Interviewer: A tryptophan, flanked by arginine and histidine in a loop, marks this site on a DUF123 domain-containing protein from Alphaproteobacteria.

The target is: MARPQFHSCADEIPALGGAYLLLLRLQRSLRPDLKAFANLRLMPGWYVYCGSAYGPGGMRARLKRHLAPQKAPRWHVDHLSLAASTRIAVPVPGGSECTLFAALSSAPDFSIPAPGFGSSDCRRCASHLLLFRTVS

The starting antibody Fv is: VH: QVKLVESGGGVVQPGRSLRLSCEASGFTISDHQMHWVRQAPGKGLEWVAVIRYNSGKKYYADSVKGRFTISRDNSKNTVFMQMDSLRAEDTAVYYCHRLDFEEEDDGSYWGQGTLVTVSS VL: DIQMTQSPSTLSASVGDRVTITCRASQFIADELAWYQQKPGKAPKLLIYKASTLESGVPSRFSGSGSETHFTLTISSLQPDDVATYYCQEYFLTKTTFGQGTKVEIK

Here is the predicted structure of the unmutated complex.
């Protein structure tokens, strides 16, 4: 992977097709209002969401939406990004969200807190959401 | 087949109340965001209210906040709007509207509308 | 709240003409915009969603484009059946907003 660029604002993100990481800090536990995850509680911590944007407006449009502080929640991850105290986007031009997920999930630093989360657009990944494991 | 049928419209004097109903078939209303949208005679579409799925959180246009109440009865698969303290400017056709542009549901569905006329 | 400014208010064109209707949002709405056709006495009919996705059963002469704040609906060759009022709708916020409408007429 090329040098990652971290963005808290989407204006400088290229409007190219690609994948991305969305880094989300939860300071309080969250029970997302999702039918598919009625019993889910996400504990405070840093989360990484793997996604892609190959449609109109590319990564810039998608990431501008994810970084927006107000929006109608449409995707699973919207419930997290609306509750997050910090939102950081990492664009990966020309990339694949499943490749990013596979790479990160193979590292011992990450766990899968919610199998099936955010993977309704993908048939190959167990999840698109990772929790960064804290080391005490 | 998704179907929405509104009822409860009529002619009323200012300051009175009406209750609108929207009976849904072909889907479970608690799984979807359900809206009311109105259209005054010869005018454009104006969003009025929404009730969200699961949590049942409710949002209103400023023009009706405090006077109108959206609700639902899941056992009857029906959405309601209680309209209190009606004004002449509330005269409109009221549409029940299901708006789904979420992960696995794409669609926008409308009932036939029910006319509310507020006049002295 | 978001304001949707639609232009023109009224459009008169000949059968076969290319017709373009624009909608501008007062803030970023991504691609979360729908276009509707409404004929007198009828409920609105969905034409396009996600700015550019054509609804099933809608004629291919209809197309949509744009993102962020500027959006267009195009009818490539106007037909008599297309005489109607057209509305855009943003669904970026939970409090959805409609444009004021564009009435399309045949000369």
């Amino acid at each position: 992977m090329a040098r990652p660029q971290f963005h808290s604002c989407a204006d400088e993100i290229p409007a190219l097709g690609g994948a991305y990481l969305l880094l989300l800090r939860l300071q309080r536990s969250l029970r997302p209002d999702l039918k598919a995850f009625a019993n889910l509680r996400l504990m405070p911590g840093w989360y990484v969401y793997c996604g892609s944007a190959y449609g109109p407006g590319g990564m810039r449009a998608r990431l501008k939406r994810h970084l927006a502080p107000q929006k109608a929640p449409r995707w699973h991850v919207d419930h997290l990004s609306l509750a997050a105290s910090t939102r950081i986007a990492v664009p990966v031009p020309g990339g694949s969200e499943c490749t990013l997920f596979a790479a990160l999930s193979s590292a011992p630093d990450f766990s899968i807190p919610a199998p099936g989360f955010g993977s309704s657009d993908c048939r190959r990944c167990a999840s698109h959401l990772l929790l960064f494991r804290t080391v005490s | 087949q998704v179907k929405l049928v509104e009822s409860g419209g009529g002619v009323v004097q200012p300051g009175r109340s009406l209750r609108l109903s929207c009976e849904a078939s072909g889907f479970t209303i608690s799984d979807h965001q359900m809206h009311w949208v109105r259209q005054a005679p010869g005018k454009g579409l104006e969003w009025v209210a929404v009730i969200r799925y699961n949590s049942g959180k409710k949002y209103y246009a400023d023009s009706v906040k405090g006077r109108f109440t959206i609700s639902r009865d899941n056992s009857k698969n029906t959405v309601f709007m209680q309209m209190d303290s009606l004004r002449a400017e509330d005269t409109a056709v009221y549409y029940c509207h299901r708006l789904d542009f979420e992960e696995e549901d794409d669609g926008s569905y409308w009932g036939q509308g029910t006319l509310v006329t507020v006049s002295s | 709240d978001i304001q949707m400014t639609q232009s023109p208010s009224t459009l008169s064109a000949s059968v076969g003409d290319r017709v373009t209707i624009t909608c501008r949002a007062s803030q970023f709405i991504a691609d979360e915009l729908a276009w509707y056709q409404q004929k007198p006495g009828k409920a609105p009919k969905l034409l396009i969603y996600k700015a550019s996705t054509l609804e099933s059963g809608v004629p291919s002469r209809f197309s949509g484009s744009g993102s962020e704040t500027h959006f267009t609906l195009t009818i490539s060759s106007l037909q008599p059946d297309d005489v109607a009022t057209y509305y855009c709708q943003e669904y970026f916020l939970t409090k959805t907003t409609f444009g004021q409408g564009t009435k399309v007429e045949i000369k």

How should we read the rounds?

Designer: Every structure and binding outcome is a computed prediction, not a measurement. H: and L: mark the antibody's heavy and light chains, each numbered sequentially; unprefixed residues are the target's. Each round is compared with the parent sequence, the best so far.

Interviewer: H:Asp31 forms a salt bridge with Lys35, and L:Phe28 rests against Lys64 and Arg65. What would you expect from tyrosine in place of H:Asp31 and glutamate in place of L:Phe28?

Designer: Much weaker binding, likely. No reliable pose emerges. Losing either the charge pair or the aromatic packing could be responsible.

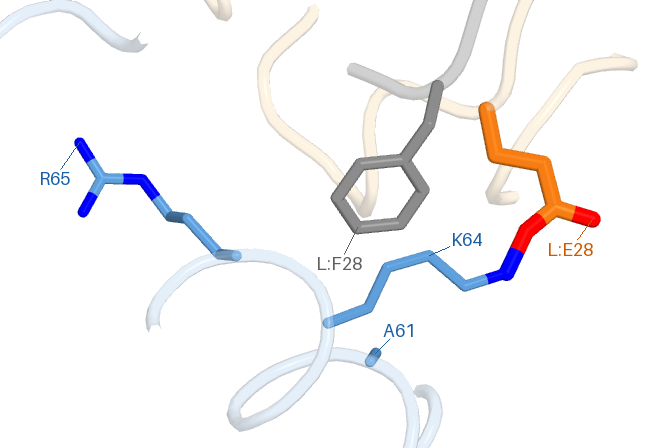
Glutamate (orange) in place of L:Phe28 (gray), with target residues Ala61, Lys64 and Arg65 (blue). Here and below, any dashes link polar atoms that lie close in one sampled model; the text follows the consensus of the predictions, so the two can differ.

Interviewer: H:Glu103 touches Trp75 and His76, hydrogen-bonding to Ser120 and the His76 backbone. Is binding better with valine in its place?

Designer: No, it's predicted to be worse. The pose is uncertain, perhaps because valine lacks glutamate's reach and hydrogen-bonding carboxylate.

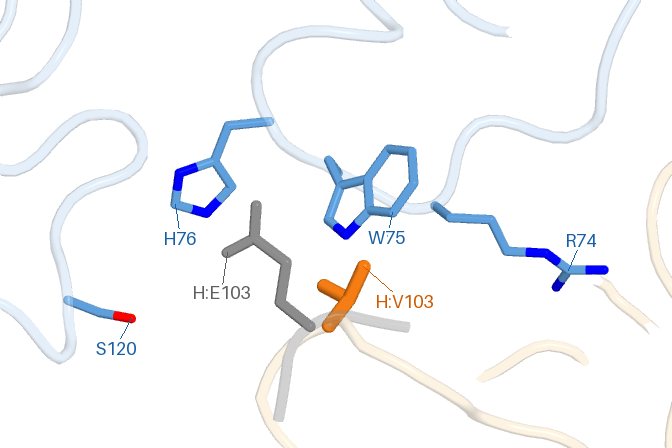
Valine in place of H:Glu103, with Arg74, Trp75, His76 and Ser120.

Interviewer: Neither H:Leu99 nor L:Lys50 makes consistent contact. Is glutamate in place of H:Leu99, with tryptophan in place of L:Lys50, deleterious?

Designer: No, the pair is predicted to be advantageous, and both carry forward. H:Glu99 forms a salt bridge with Arg74, while L:Glu32 loses its own, and L:Trp50 lies against Arg74 and Trp75. Hydrogen bonds also appear from H:Glu103 to Arg74 and H:Glu104 to His76. Both substitutions plausibly suit this basic loop, but their contributions can't be separated.

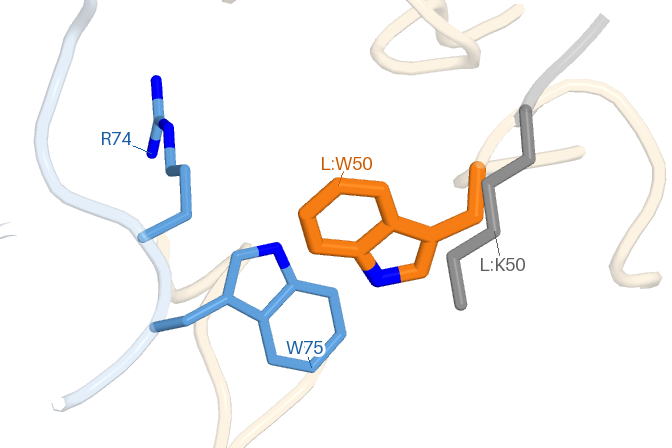
Tryptophan in place of L:Lys50, with Arg74 and Trp75.

Interviewer: L:Phe28 now meets Ala61, Lys64 and Arg65; L:Leu93 touches Gln70. Would tyrosine in place of L:Phe28 and glycine in place of L:Leu93 loosen the hold?

Designer: Yes, the predicted hold loosens greatly, with no dependable pose. The added hydroxyl may fit poorly, or glycine may sacrifice packing and loop rigidity.

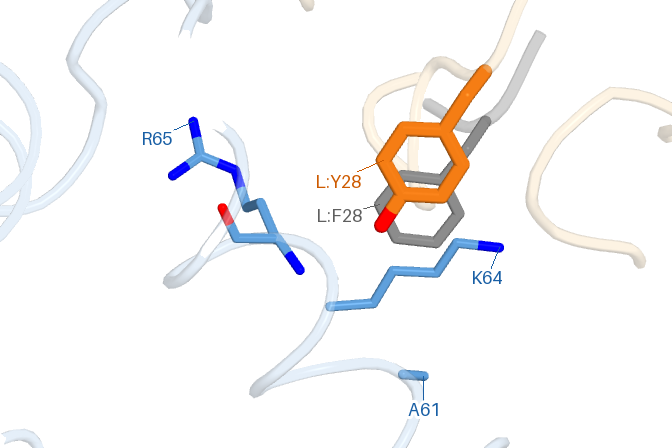
Tyrosine in place of L:Phe28, with Ala61, Lys64 and Arg65.

Interviewer: H:Glu103 now bonds backbone to backbone with Arg74, still contacting Trp75 and His76. Does valine in its place strengthen binding here?

Designer: No, computed binding gets far weaker, and the pose is again unresolved. The newer contacts apparently cannot compensate for losing this glutamate.

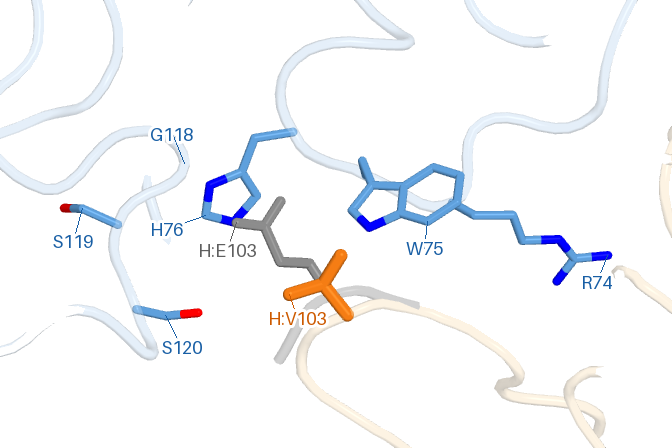
Valine in place of H:Glu103, with Arg74 to His76 and Gly118 to Ser120.

Interviewer: H:Asp31 contacts Lys35; L:Phe92 touches Arg65 and Lys71 and shares a backbone hydrogen bond with Ala72. What do glutamate in place of H:Asp31 and aspartate in place of L:Phe92 do to the complex?

Designer: They weaken it sharply in the prediction, leaving no trustworthy pose. Aspartate may be a poor replacement for a ring against long basic side chains, though either substitution could be at fault.

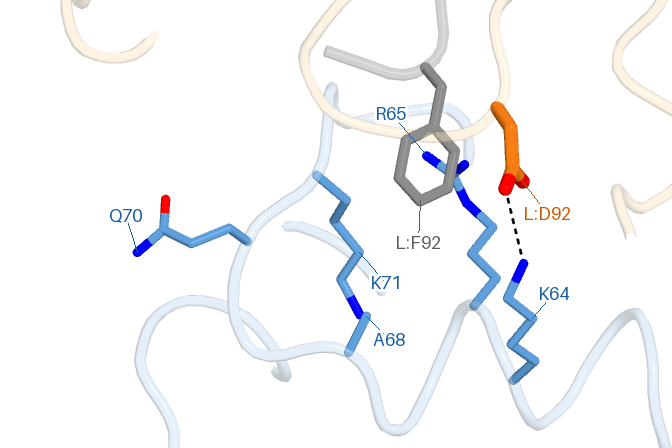
Aspartate in place of L:Phe92, with Arg65, Gln70 and Lys71.

Interviewer: What would you expect from threonine in place of H:Glu103, which contacts Arg74, Trp75 and His76?

Designer: Expect far weaker binding, without a settled pose. Threonine is short and branched like valine, so polarity alone seems insufficient; length or charge probably matters.

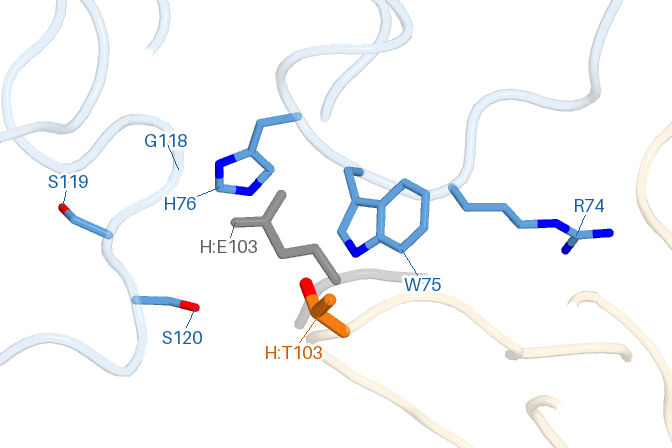
Threonine in place of H:Glu103, with Arg74, Trp75, His76 and Ser120.

Interviewer: H:Gln33 only grazes Arg74. Is binding better with tyrosine in its place?

Designer: Better, yes, as modelled, and it joins the parent sequence. H:Tyr33 hydrogen-bonds to the Pro73 backbone. So does H:Tyr53, which also engages His79. Anchoring that backbone seemingly outweighs the lost contacts of H:Glu104 with His76 and L:Trp50 with Arg74.

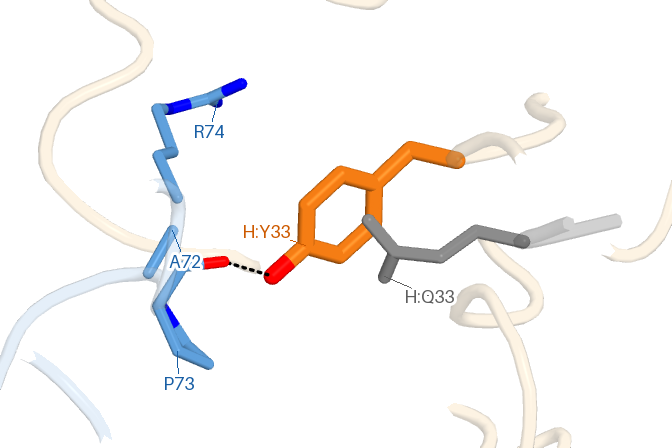
Tyrosine in place of H:Gln33, with Ala72, Pro73 and Arg74.

Interviewer: H:Ser55 hydrogen-bonds to Asp33 through both backbone and side chain. Is histidine in its place deleterious?

Designer: Yes, predicted binding falls. Histidine hardly meets Asp33, and H:Tyr53 loses His79, although some contacts return elsewhere. A small hydroxyl probably fits this carboxylate better than a ring.

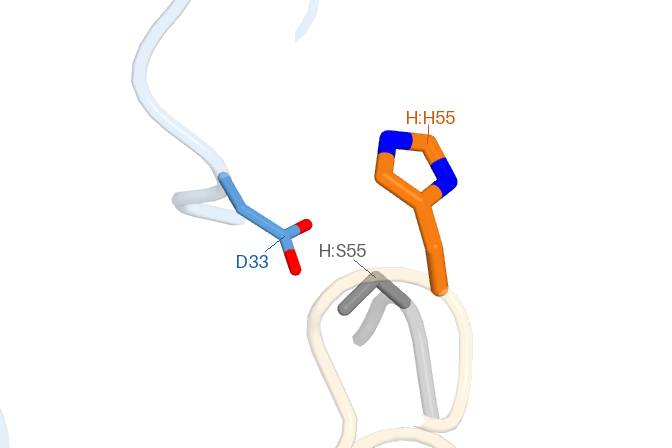
Histidine in place of H:Ser55, with Asp33.

Interviewer: H:Tyr53 hydrogen-bonds to Pro73 and His79, and leans on the latter. What does tryptophan in its place do to the complex?

Designer: It weakens the modelled complex. Tryptophan settles against Asp33 and Leu34 instead, which apparently doesn't repay the loss of tyrosine's hydrogen bonds.

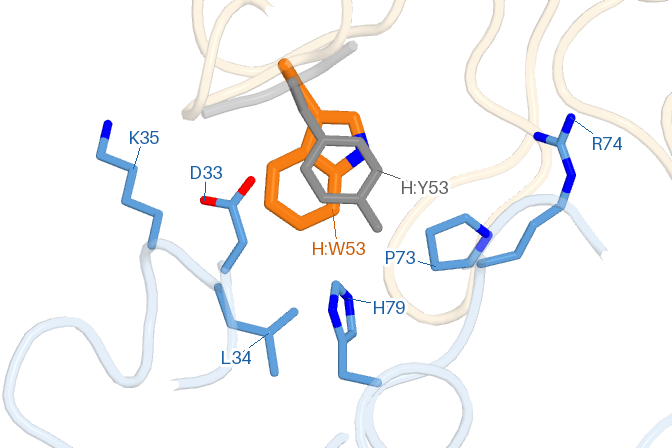
Tryptophan in place of H:Tyr53, with Asp33, Leu34, Pro73 and His79.

Interviewer: H:Glu99 pairs with Arg74, and L:Ala30 sits against Arg65. Would valine in place of H:Glu99 and leucine in place of L:Ala30 loosen the hold?

Designer: Yes, a much looser hold is predicted, with no clear pose. Valine cannot form the salt bridge, and leucine may crowd Arg65; either could explain it.

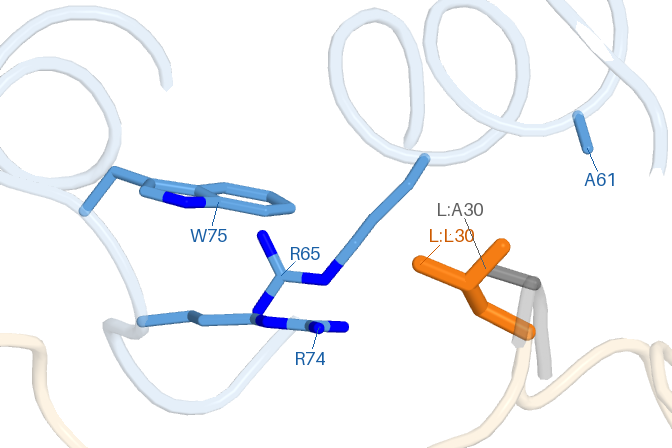
Leucine in place of L:Ala30, with Ala61, Arg65, Arg74 and Trp75.

Interviewer: L:Phe92 contacts Arg65, Lys71 and Ala72. Does tyrosine in its place strengthen binding?

Designer: No, predicted binding gets weaker. Tyrosine keeps those contacts and adds a hydrogen bond to the Gln70 backbone, so the contacts don't explain the decline.

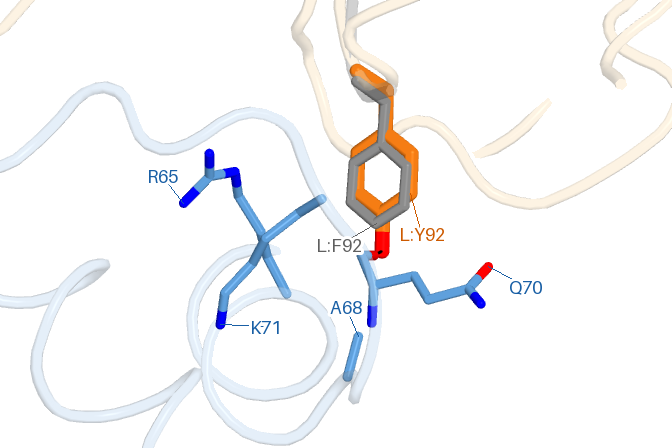
Tyrosine in place of L:Phe92, with Arg65, Ala68, Gln70 and Lys71.

Interviewer: What would you expect from leucine in place of H:Tyr53, the partner of Pro73 and His79?

Designer: Expect weaker binding. Leucine only brushes Asp33, Pro73 and His79. Like tryptophan, it lacks the hydroxyl, suggesting that hydrophobic bulk isn't enough here.

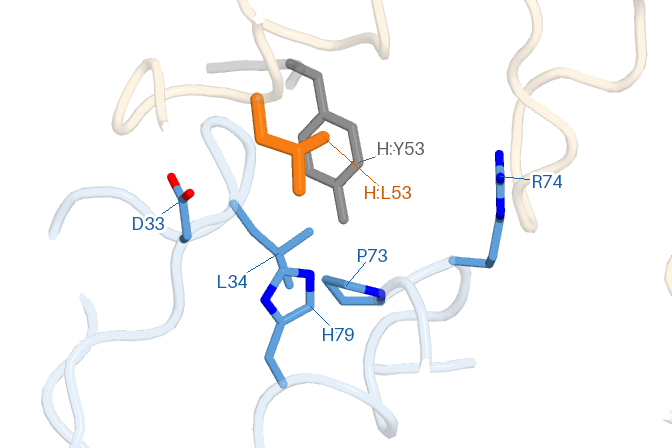
Leucine in place of H:Tyr53, with Asp33, Pro73 and His79.

Interviewer: L:Asp31 scarcely reaches Pro56. Is binding better with phenylalanine in its place?

Designer: Far better, by prediction, and it carries forward. The ring nestles among Pro56, Ala61, Arg62 and Trp75, while L:Ala51 gains contact with Pro56. It probably buries nonpolar surface that aspartate leaves uncovered.

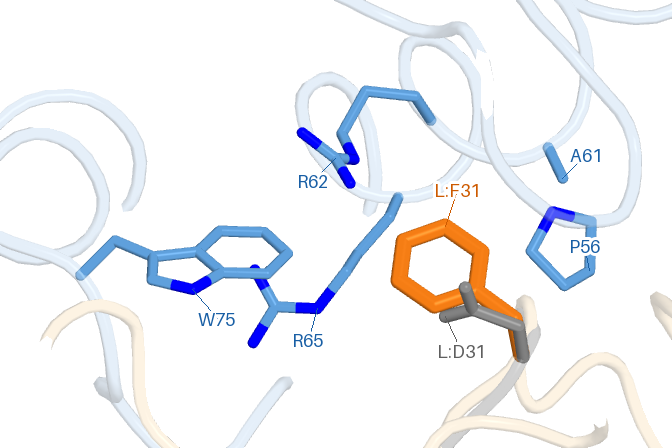
Phenylalanine in place of L:Asp31, with Pro56, Ala61, Arg62 and Trp75.

Interviewer: L:Phe31 occupies that patch, and L:Phe28 touches Ala61, Lys64 and Arg65. Is tyrosine in place of each deleterious?

Designer: Yes, severely, the prediction says. L:Tyr28 hydrogen-bonds to the Ala61 and Arg65 backbones, and L:Tyr31 to Arg62. But L:Tyr31 loses Pro56 and Trp75, and L:Ala51 loses Pro56. Lost packing may outweigh the new bonds, though neither substitution is isolated.

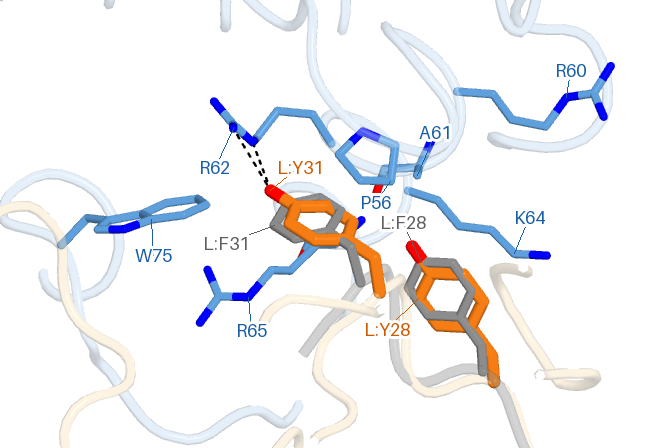
Tyrosines in place of L:Phe28 and L:Phe31, with Pro56, Ala61, Arg62, Lys64, Arg65 and Trp75.

Interviewer: L:Phe92 still meets Arg65, Lys71 and Ala72. What does tyrosine in its place do to this parent sequence's binding?

Designer: Nothing notable is predicted, so phenylalanine stays. The Gln70 backbone bond reappears, again without evident benefit.

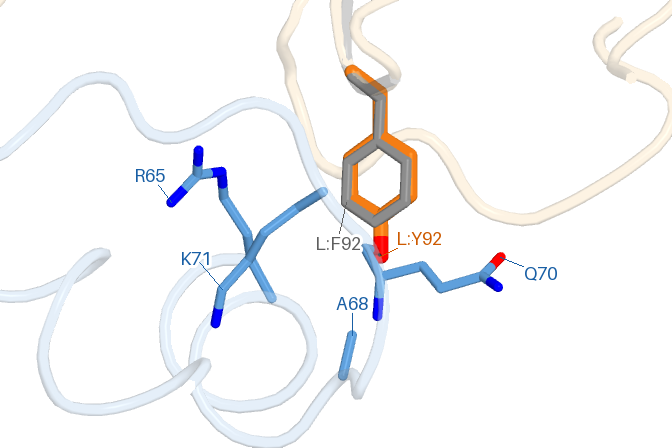
Tyrosine in place of L:Phe92, with Arg65, Ala68, Gln70 and Lys71.

Interviewer: Which design is best overall?

Designer: The one carrying H:Tyr33, H:Glu99, L:Phe31 and L:Trp50. It is predicted to bind far better than the start, with a confidently modelled interface.

Its sequence is: VH: QVKLVESGGGVVQPGRSLRLSCEASGFTISDHYMHWVRQAPGKGLEWVAVIRYNSGKKYYADSVKGRFTISRDNSKNTVFMQMDSLRAEDTAVYYCHREDFEEEDDGSYWGQGTLVTVSS VL: DIQMTQSPSTLSASVGDRVTITCRASQFIAFELAWYQQKPGKAPKLLIYWASTLESGVPSRFSGSGSETHFTLTISSLQPDDVATYYCQEYFLTKTTFGQGTKVEIK

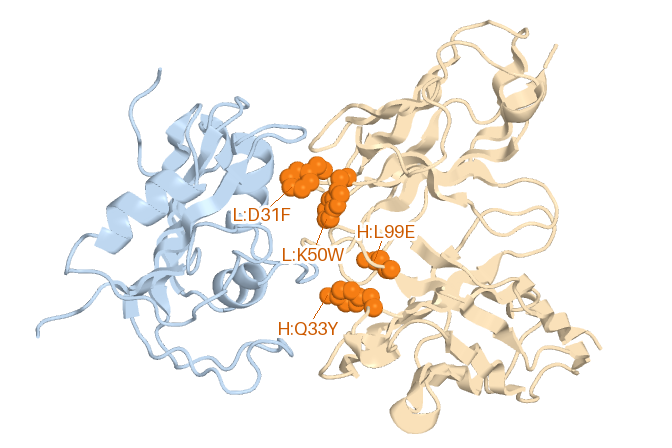
The final complex, with the target pale blue, the binder pale orange and the substituted side chains as orange spheres.

Interviewer: What does this target want from a binder?

Designer: The predictions favor acids paired with its basic residues: H:Glu99 with Arg74, L:Glu32 with Arg65 and Arg74, L:Glu68 with Arg60 and Lys64, and H:Asp31 with Lys35. They also favor keeping H:Glu103 beside Trp75.

Aromatic rings supply much of the packing: L:Phe31 between Pro56 and Trp75, L:Trp50 against Arg74 and Trp75, and L:Phe28 and L:Phe92 around Arg65. Hydroxyls suit particular spots, with H:Tyr33 and H:Tyr53 at the Pro73 backbone and H:Ser55 at Asp33.

The predictions disfavor short, branched replacements for H:Glu103, a bulky ring replacing H:Ser55, and losing H:Tyr53's hydroxyl. Adding charge or hydroxyls to those light-chain phenylalanines never improves predicted binding, even when new hydrogen bonds form, though most of that evidence comes from paired substitutions.